The target is an SMP-30/Gluconolactonase/LRE-like region domain-containing protein from Gammaproteobacteria.

Target sequence: MKRFSLLLLPFLLAACDAQQDFPCEPVDDRVPICGLQAPEDIEPTPDGKQLILSQFGGITGSSAGSLVLFDPQTEKTLPLYPLANQTAQPEGWGSEDCPGAPGAAISPHGIHLSERSDGRWQLLVVNHGGRESVEFFEWRSDNTLQWQGCVVPPGDAFLNDVVATPDGGFLVTHMFPKDNVLAIVRTLFGAELGHVWQWHPDTGMSILPGSAGSFPNGIQISADGQHVFLNHYINNRVRKLKRETGEVLGDVSVAQPDNSSWLPDGRLIVASHPQDKLLPGLCGDVHNGACESRFELVAIDPATLEAEMVFSQQGAPMGAGTVAVEWGPYWFIGSYAGNRLLRVPAPQSSDAAQPDKQ

Starting minibinder sequence: MNGFELFFEARQIVRAAKRKLKKARKNGFPDEDEQRTAMFKYNFKRLKPFFPEEEVDELEEYLREFIFHGNFDDFFDDDDN

Folding the sequences together gives this model.
Amino acid sequence: MKRFSLLLLPFLLAACDAQQDFPCEPVDDRVPICGLQAPEDIEPTPDGKQLILSQFGGITGSSAGSLVLFDPQTEKTLPLYPLANQTAQPEGWGSEDCPGAPGAAISPHGIHLSERSDGRWQLLVVNHGGRESVEFFEWRSDNTLQWQGCVVPPGDAFLNDVVATPDGGFLVTHMFPKDNVLAIVRTLFGAELGHVWQWHPDTGMSILPGSAGSFPNGIQISADGQHVFLNHYINNRVRKLKRETGEVLGDVSVAQPDNSSWLPDGRLIVASHPQDKLLPGLCGDVHNGACESRFELVAIDPATLEAEMVFSQQGAPMGAGTVAVEWGPYWFIGSYAGNRLLRVPAPQSSDAAQPDKQ
Amino acid sequence: MNGFELFFEARQIVRAAKRKLKKARKNGFPDEDEQRTAMFKYNFKRLKPFFPEEEVDELEEYLREFIFHGNFDDFFDDDDN
Repeated sequence: MKRFSLLLLPFLLAACDAQQDFPCEPVDDRVPICGLQAPEDIEPTPDGKQLILSQFGGITGSSAGSLVLFDPQTEKTLPLYPLANQTAQPEGWGSEDCPGAPGAAISPHGIHLSERSDGRWQLLVVNHGGRESVEFFEWRSDNTLQWQGCVVPPGDAFLNDVVATPDGGFLVTHMFPKDNVLAIVRTLFGAELGHVWQWHPDTGMSILPGSAGSFPNGIQISADGQHVFLNHYINNRVRKLKRETGEVLGDVSVAQPDNSSWLPDGRLIVASHPQDKLLPGLCGDVHNGACESRFELVAIDPATLEAEMVFSQQGAPMGAGTVAVEWGPYWFIGSYAGNRLLRVPAPQSSDAAQPDKQ
Repeated sequence: MNGFELFFEARQIVRAAKRKLKKARKNGFPDEDEQRTAMFKYNFKRLKPFFPEEEVDELEEYLREFIFHGNFDDFFDDDDN
């Protein structure tokens, strides 16, 4: 049949979980940590001892996700949100017209931890569950989260990742119009239907100049807030922008860049999805294993924009990496699908992407 | 079918179309008008089922404009997604 032989869509949907049911066992020095739910993004706690994980519930919020605290030394998790018995009154961070807490149906995506001007710690969370929103949580010194507010953007917003700005606002990526099948097709053919929303409590939402692209994905900001590093997934680029003006300072070629984080050596580490030569996985339904899809980690010097591929992985124990965060001698790598993190030794800067070719 | 699953299914259709055209061009295949017509027919037939009936004309119009009048060749000359 033409549909079956040409598209293989029914077969691929039916077979995705079976093809990628990797055991939770190390392969060489690449160690899976299982019992998780699509830990798509990772943020260290302020003291650097633990990792906050965004457990993704799906891009449309059709499944519930969660925020959890992961201890790299014990490899155990504690729930952070949702929790029963949340009773404190919110401080009203975010917009005045926030309709209230998101409830238990949260589907978290990109996250960003930052210190507010009053010294309190905030975790920004992109949410797909029940609404498209940026949720504001307070990170408290007892290792808990307290919901404090939200911003619900206008119209057809379809958000991916977020960073706080030093002036008390944030930048959030808008991929393409939500619930618009033609926009998906146009984006795949290179239409630049995405951008970055900038939000501030005094001025509301506006588009960040210079941010237009096809499928804005991960985003990071320099420590002084002057520069933005914006991942355009379909454009295969990481764009450096001057935040105040939108001036494009340079574009770095990176295949399908997902999330980014800052390394201790000052470089930006970007998860990259090169074109997959194996069966391209419909990894959205992988729950009891891991996506096999090849990914790379690319380190970028934020000043020179020189880029170096420093890690590559495909297949068991985990592919489709979306983020890497350094913790001690290790990198912890998340994914938008499956049930695990990947722990690997932190690569050396100039010559060692991986111990073996795959 | 949810939105992220729809995105990945559409991506596979688009990638398959790109691979077929690249192979056809590499093998010295038929003139450019025949190549563009084949790409239109392939994509329209396979993407159409994902659209509400009232939006099918918008899909067809977009694909015709892109494939016959837009930056179609530039799309295949650079790396794909």

Every structure and binding outcome here is a computed prediction, not a measurement.

Does the candidate with F7T and K45A lose affinity for the target?

Prediction: Yes, a great deal of affinity is lost. In the starting binder, Phe7 of helix 1 nestles among target Phe176, Ile184, Leu188 and Phe215, while Lys45 of helix 2 has no consistent partner. The candidate cannot be placed reliably on the target. Small, polar threonine probably covers this hydrophobic patch poorly, though the effects of the two swaps cannot be separated. The starting sequence remains the working design.

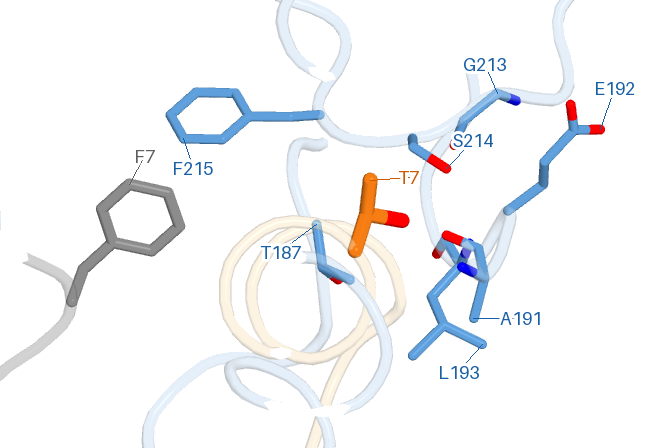
F7T laid onto the earlier design's pose near target Thr187 and Phe215, with the old side chain gray, the new one orange and target residues blue. Here and below, any dashes link polar atoms that lie close in one sampled model; the text follows the consensus of the predictions, so the two can differ.

Frankly, is F75I bad news for binding?

Prediction: Yes, binding suffers badly. Binder Phe75, in helix 4, rests against target Phe189, and with isoleucine there the model finds no convincing bound arrangement. Isoleucine is still hydrophobic, so the flat ring or its longer reach may be what matters. Phe75 stays.

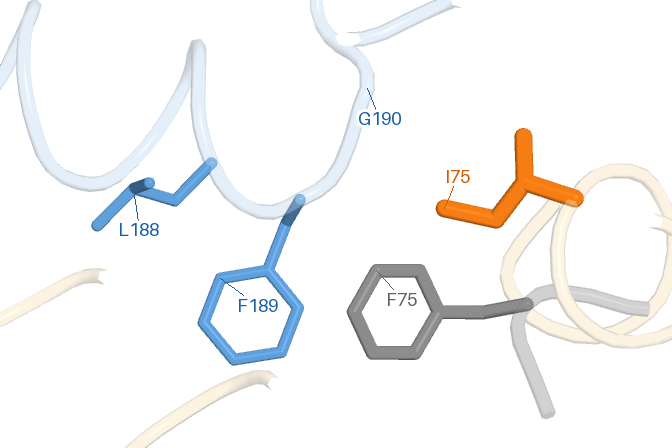
F75I beside target Leu188, Phe189 and Gly190.

Does L47I weaken the interaction between the binder and the target?

Prediction: Yes, it weakens it sharply. Binder Leu47, in helix 2, touches target Val185, but the candidate's placement is uncertain. Isoleucine has the same atoms as leucine and branches closer to the backbone, which may spoil the fit or strain the helix. The swap is dropped.

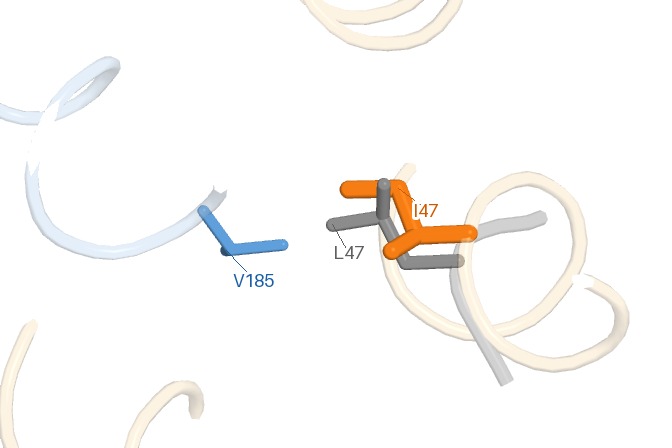
L47I beside target Val185.

Claim: the F7Y candidate and the working design bind the target about equally. True or false?

Prediction: False; the candidate binds far worse. Tyrosine only adds a hydroxyl to binder Phe7, yet no dependable complex emerges. The target's nonpolar cluster around the ring may lack the room or the hydrogen-bond partner that a hydroxyl needs. Phe7 is kept.

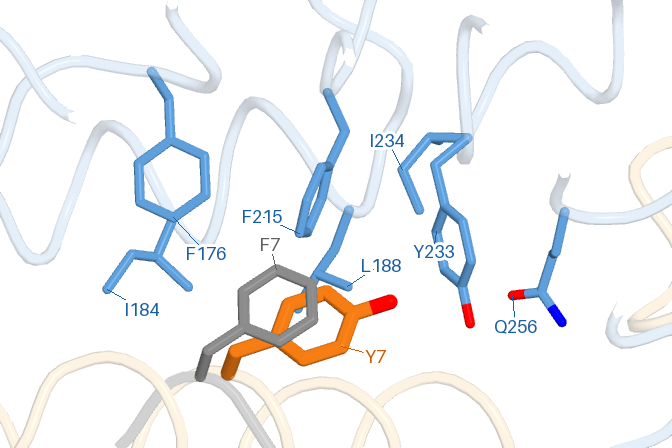
F7Y among target Phe176, Ile184, Leu188 and Phe215.

Would ordering F4A give me a better binder than I have now?

Prediction: No, a worse binder. Phe4, near the start of the binder's helix 1, leans on target Ile59. Alanine cuts it back to a methyl group, which presumably gives up that hydrophobic contact, although the candidate's position is too uncertain to confirm this. The working design is unchanged.

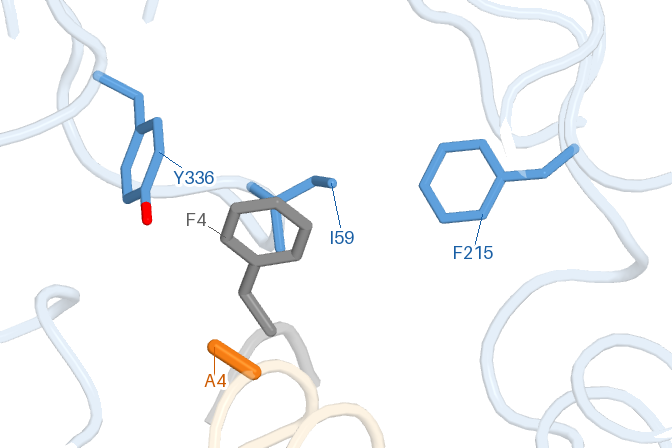
F4A with target Ile59, Phe215 and Tyr336.

Does the F4H candidate lose affinity for the target?

Prediction: Yes, and the loss is large. Histidine keeps a ring at binder position 4, but a smaller, more polar one, and no clear binding mode appears. Together with the alanine result, this suggests that the surface around target Ile59 prefers a large nonpolar partner. Phe4 remains.

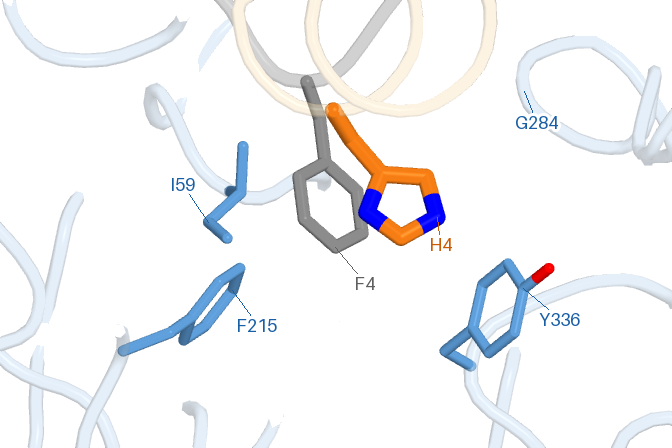
F4H with target Ile59, Phe215, Gly284 and Tyr336.

Honestly, is L47Y bad news for binding?

Prediction: Yes, binding suffers greatly. A bulky ring with a polar tip replaces the binder leucine that meets target Val185, and the model can no longer settle on a complex. Since isoleucine also fares poorly, this spot seems sensitive to shape. Leu47 is retained.

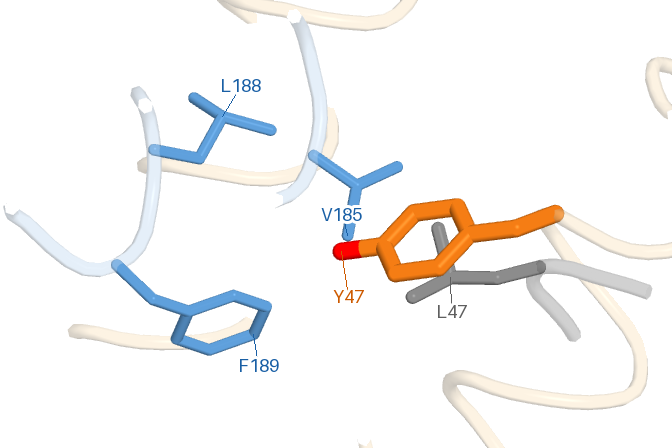
L47Y near target Val185, Leu188 and Phe189.

Does F7L weaken the interaction between the binder and the target?

Prediction: Yes, it weakens it severely. Leucine keeps binder position 7 nonpolar, yet the candidate has no trustworthy docked position. Hydrophobicity alone therefore seems insufficient, and phenylalanine's broad face may be needed to span the patch that includes target Phe176 and Phe215. The swap is set aside.

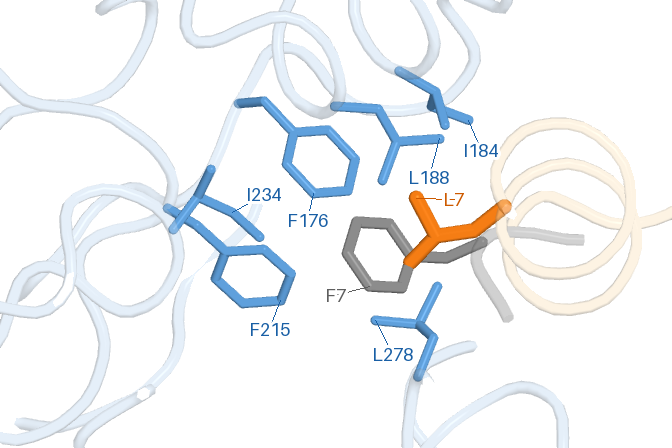
F7L among target Phe176, Ile184, Leu188, Phe215 and Ile234.

Claim: the L47V candidate and the working design bind the target about equally. True or false?

Prediction: False; the candidate binds much worse. Its placement is unresolved, so the binder's contact with target Val185 cannot be followed. Valine is shorter than leucine and, like isoleucine, branches next to the backbone. All three replacements point to a preference for leucine's particular length and shape, and Leu47 stays.

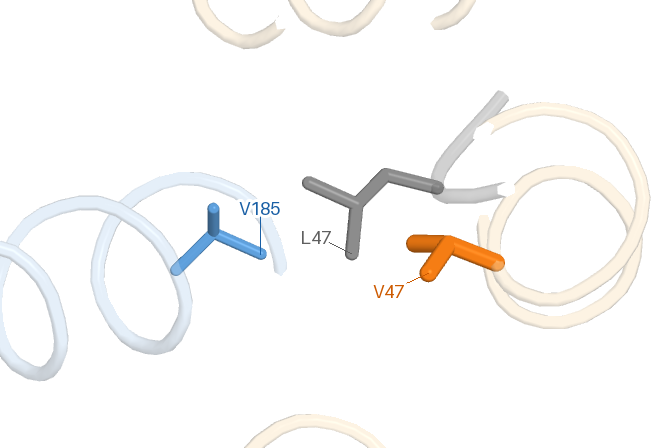
L47V next to target Val185.

Would ordering L63K give me a better binder than I have now?

Prediction: No, a far worse binder. Leu63, in helix 3, joins the binder's Phe66 and Phe75 around target Phe189. With lysine, no credible complex is found, plausibly because burying a charge in this oily cluster is costly. The working design keeps its leucine.

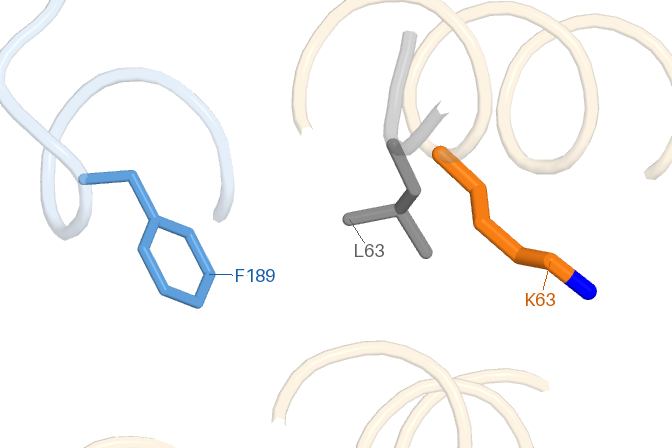
L63K beside target Phe189.

Does the candidate with F7G and F75W lose affinity for the target?

Prediction: Yes, affinity falls steeply. Glycine removes the binder ring that meets target Phe176 and its neighbors, and may loosen helix 1. Tryptophan enlarges the ring facing target Phe189. No reliable bound structure results. The sensitivity of position 7 makes glycine a suspect, but tryptophan's share is unknown. Neither swap is kept.

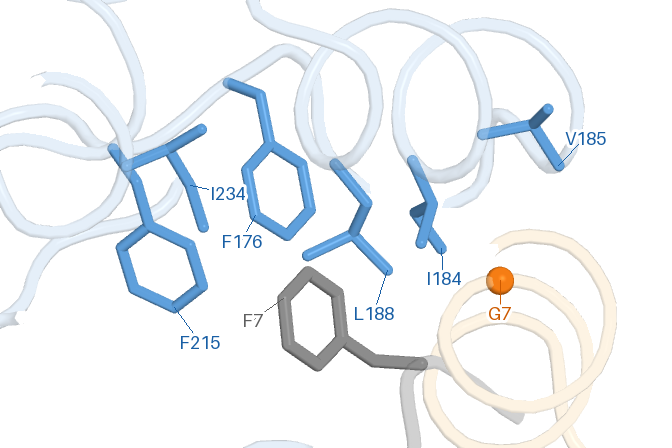
F7G among target Phe176, Ile184, Leu188 and Phe215.

Plainly put, is F4R with F75W bad news for binding?

Prediction: Yes, binding suffers heavily. The binder's phenylalanines against target Ile59 and Phe189 both change, and its orientation becomes unclear. Charged arginine probably suits Ile59 poorly. However, tryptophan at position 75 is again not tested alone, so either swap could be responsible. Both are discarded.

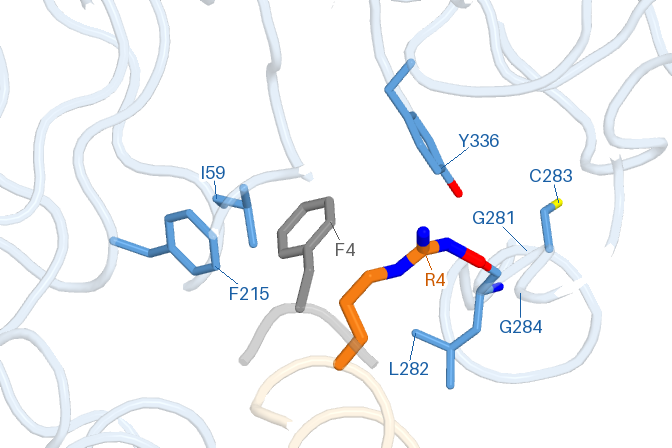
F4R near target Ile59, Phe215, Gly281 and Tyr336.

Does I13M weaken the interaction between the binder and the target?

Prediction: Yes, it weakens it greatly. Binder Ile13, in helix 1, makes no lasting contact with the target, and the methionine candidate has no well-defined placement. Contacts do not explain this loss, though the more flexible side chain might disturb the binder's own packing. Ile13 stays.

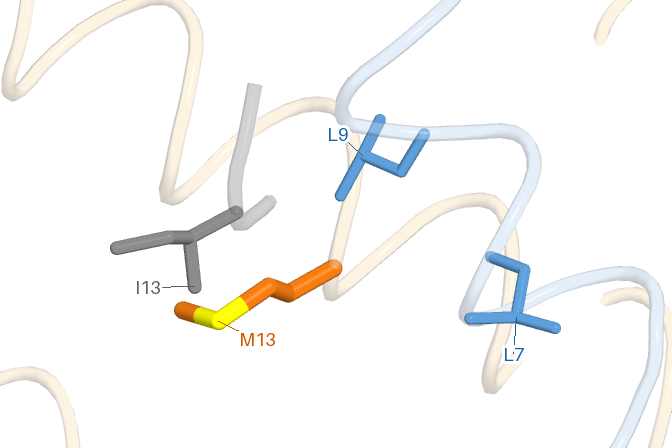
I13M, with target Leu7 and Leu9 drawn.

Claim: the R46N candidate and the working design bind the target about equally. True or false?

Prediction: False; the candidate binds far better. Neither arginine nor asparagine at binder position 46 consistently touches the target, so direct contacts do not account for the gain. The position adjoins Leu47 in helix 2, and trading a long, positive side chain for a short, neutral one might alter how that helix sits. R46N enters the working design.

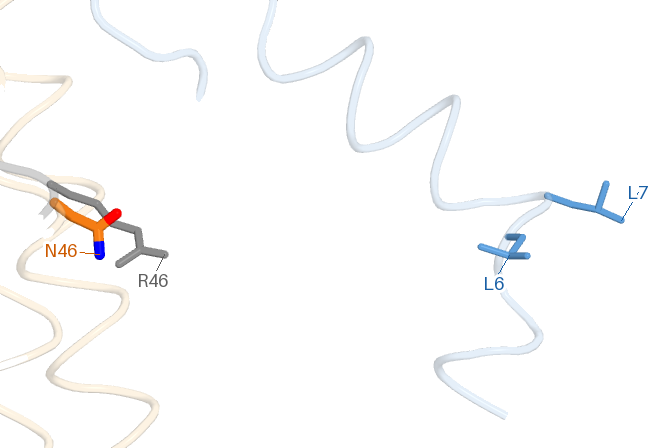
R46N, with target Leu6 and Leu7 drawn.

Would ordering R11K with F72Y give me a better binder than I have now?

Prediction: No, a roughly equivalent binder. In the working design, Arg11 of helix 1 lies against target Leu188 and hydrogen-bonds to target Gln256. Lysine, also long and positively charged, does both as well. Binder position 72, in helix 4, has no regular target partner with either ring. The preserved contacts fit the similar result, and neither swap is carried forward.

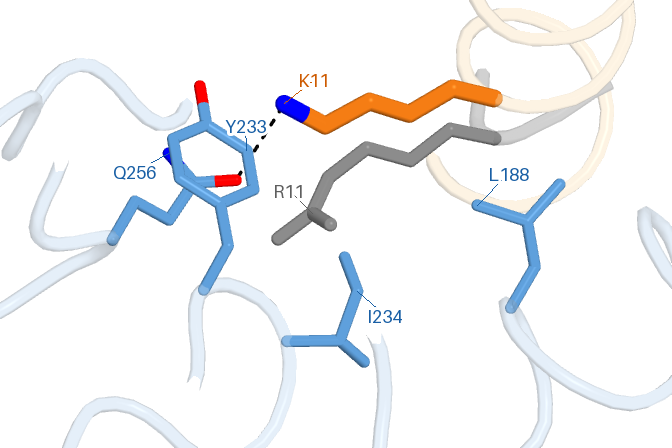
R11K with target Leu188, Tyr233, Ile234 and Gln256.

Does the candidate with A38Y and N81L lose affinity for the target?

Prediction: No, it gains a great deal. Binder position 38, in helix 2, has no persistent target contact before or after. The binder's terminal Asn81 touches target Ile234 and hydrogen-bonds to the Leu188 backbone in the starting model, but holds neither contact steadily in the working design. Leu81 settles against both of these nonpolar residues.

Elsewhere, binder Phe8 gains contact with target Ile59, and the backbone of binder Asp79 forms a hydrogen bond to target Gln275. Leucine may anchor the tail, though an indirect contribution from Tyr38 cannot be excluded. Both swaps are kept.

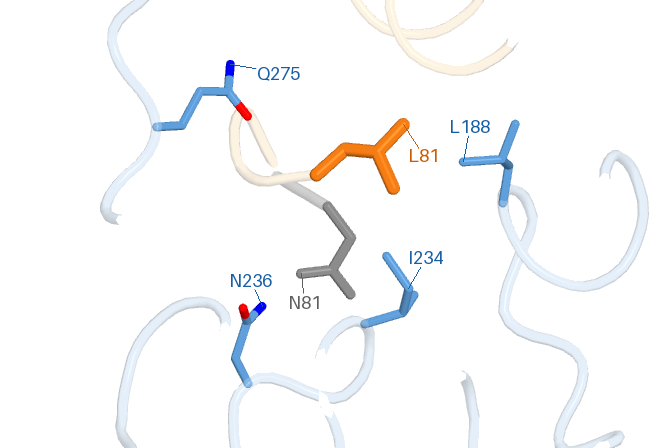
N81L with target Leu188, Ile234, Asn236 and Gln275.

The best design overall carries A38Y, R46N and N81L. It is predicted to bind far better than the start, and its interface is modeled with confidence.

Final sequence: MNGFELFFEARQIVRAAKRKLKKARKNGFPDEDEQRTYMFKYNFKNLKPFFPEEEVDELEEYLREFIFHGNFDDFFDDDDL

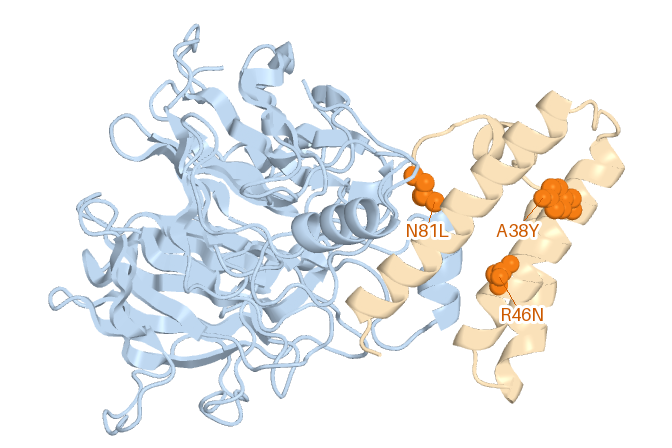
The whole final complex, with the target pale blue, the binder pale orange and the side chains changed by A38Y, R46N and N81L as orange spheres.

For this target, the predictions favor closely fitted hydrophobic side chains along its helical stretch from Val181 to Phe189. The binder does best with phenylalanine at position 7 against target Phe176, Ile184, Leu188 and Phe215, and with leucine at 47 against target Val185. Binder Leu63 and Phe75 help enclose target Phe189. Binder Phe4 is also preferred, and in the final model it reaches target Phe56, Ile59, His109, His128, Phe158 and Met175. The binder's Phe51, Tyr62, Phe66 and Phe76 add aromatic packing, though no swap tests them.

The predictions also favor asparagine at binder position 46, and leucine at 81 together with tyrosine at 38. Lysine appears able to stand in for arginine at 11, at least alongside F72Y. They argue against shrinking the tested hydrophobic anchors or making them polar or charged. Even mild-looking swaps such as F7Y, L47I and I13M are predicted to be costly, so neither chemical similarity nor a lack of target contact makes a swap safe.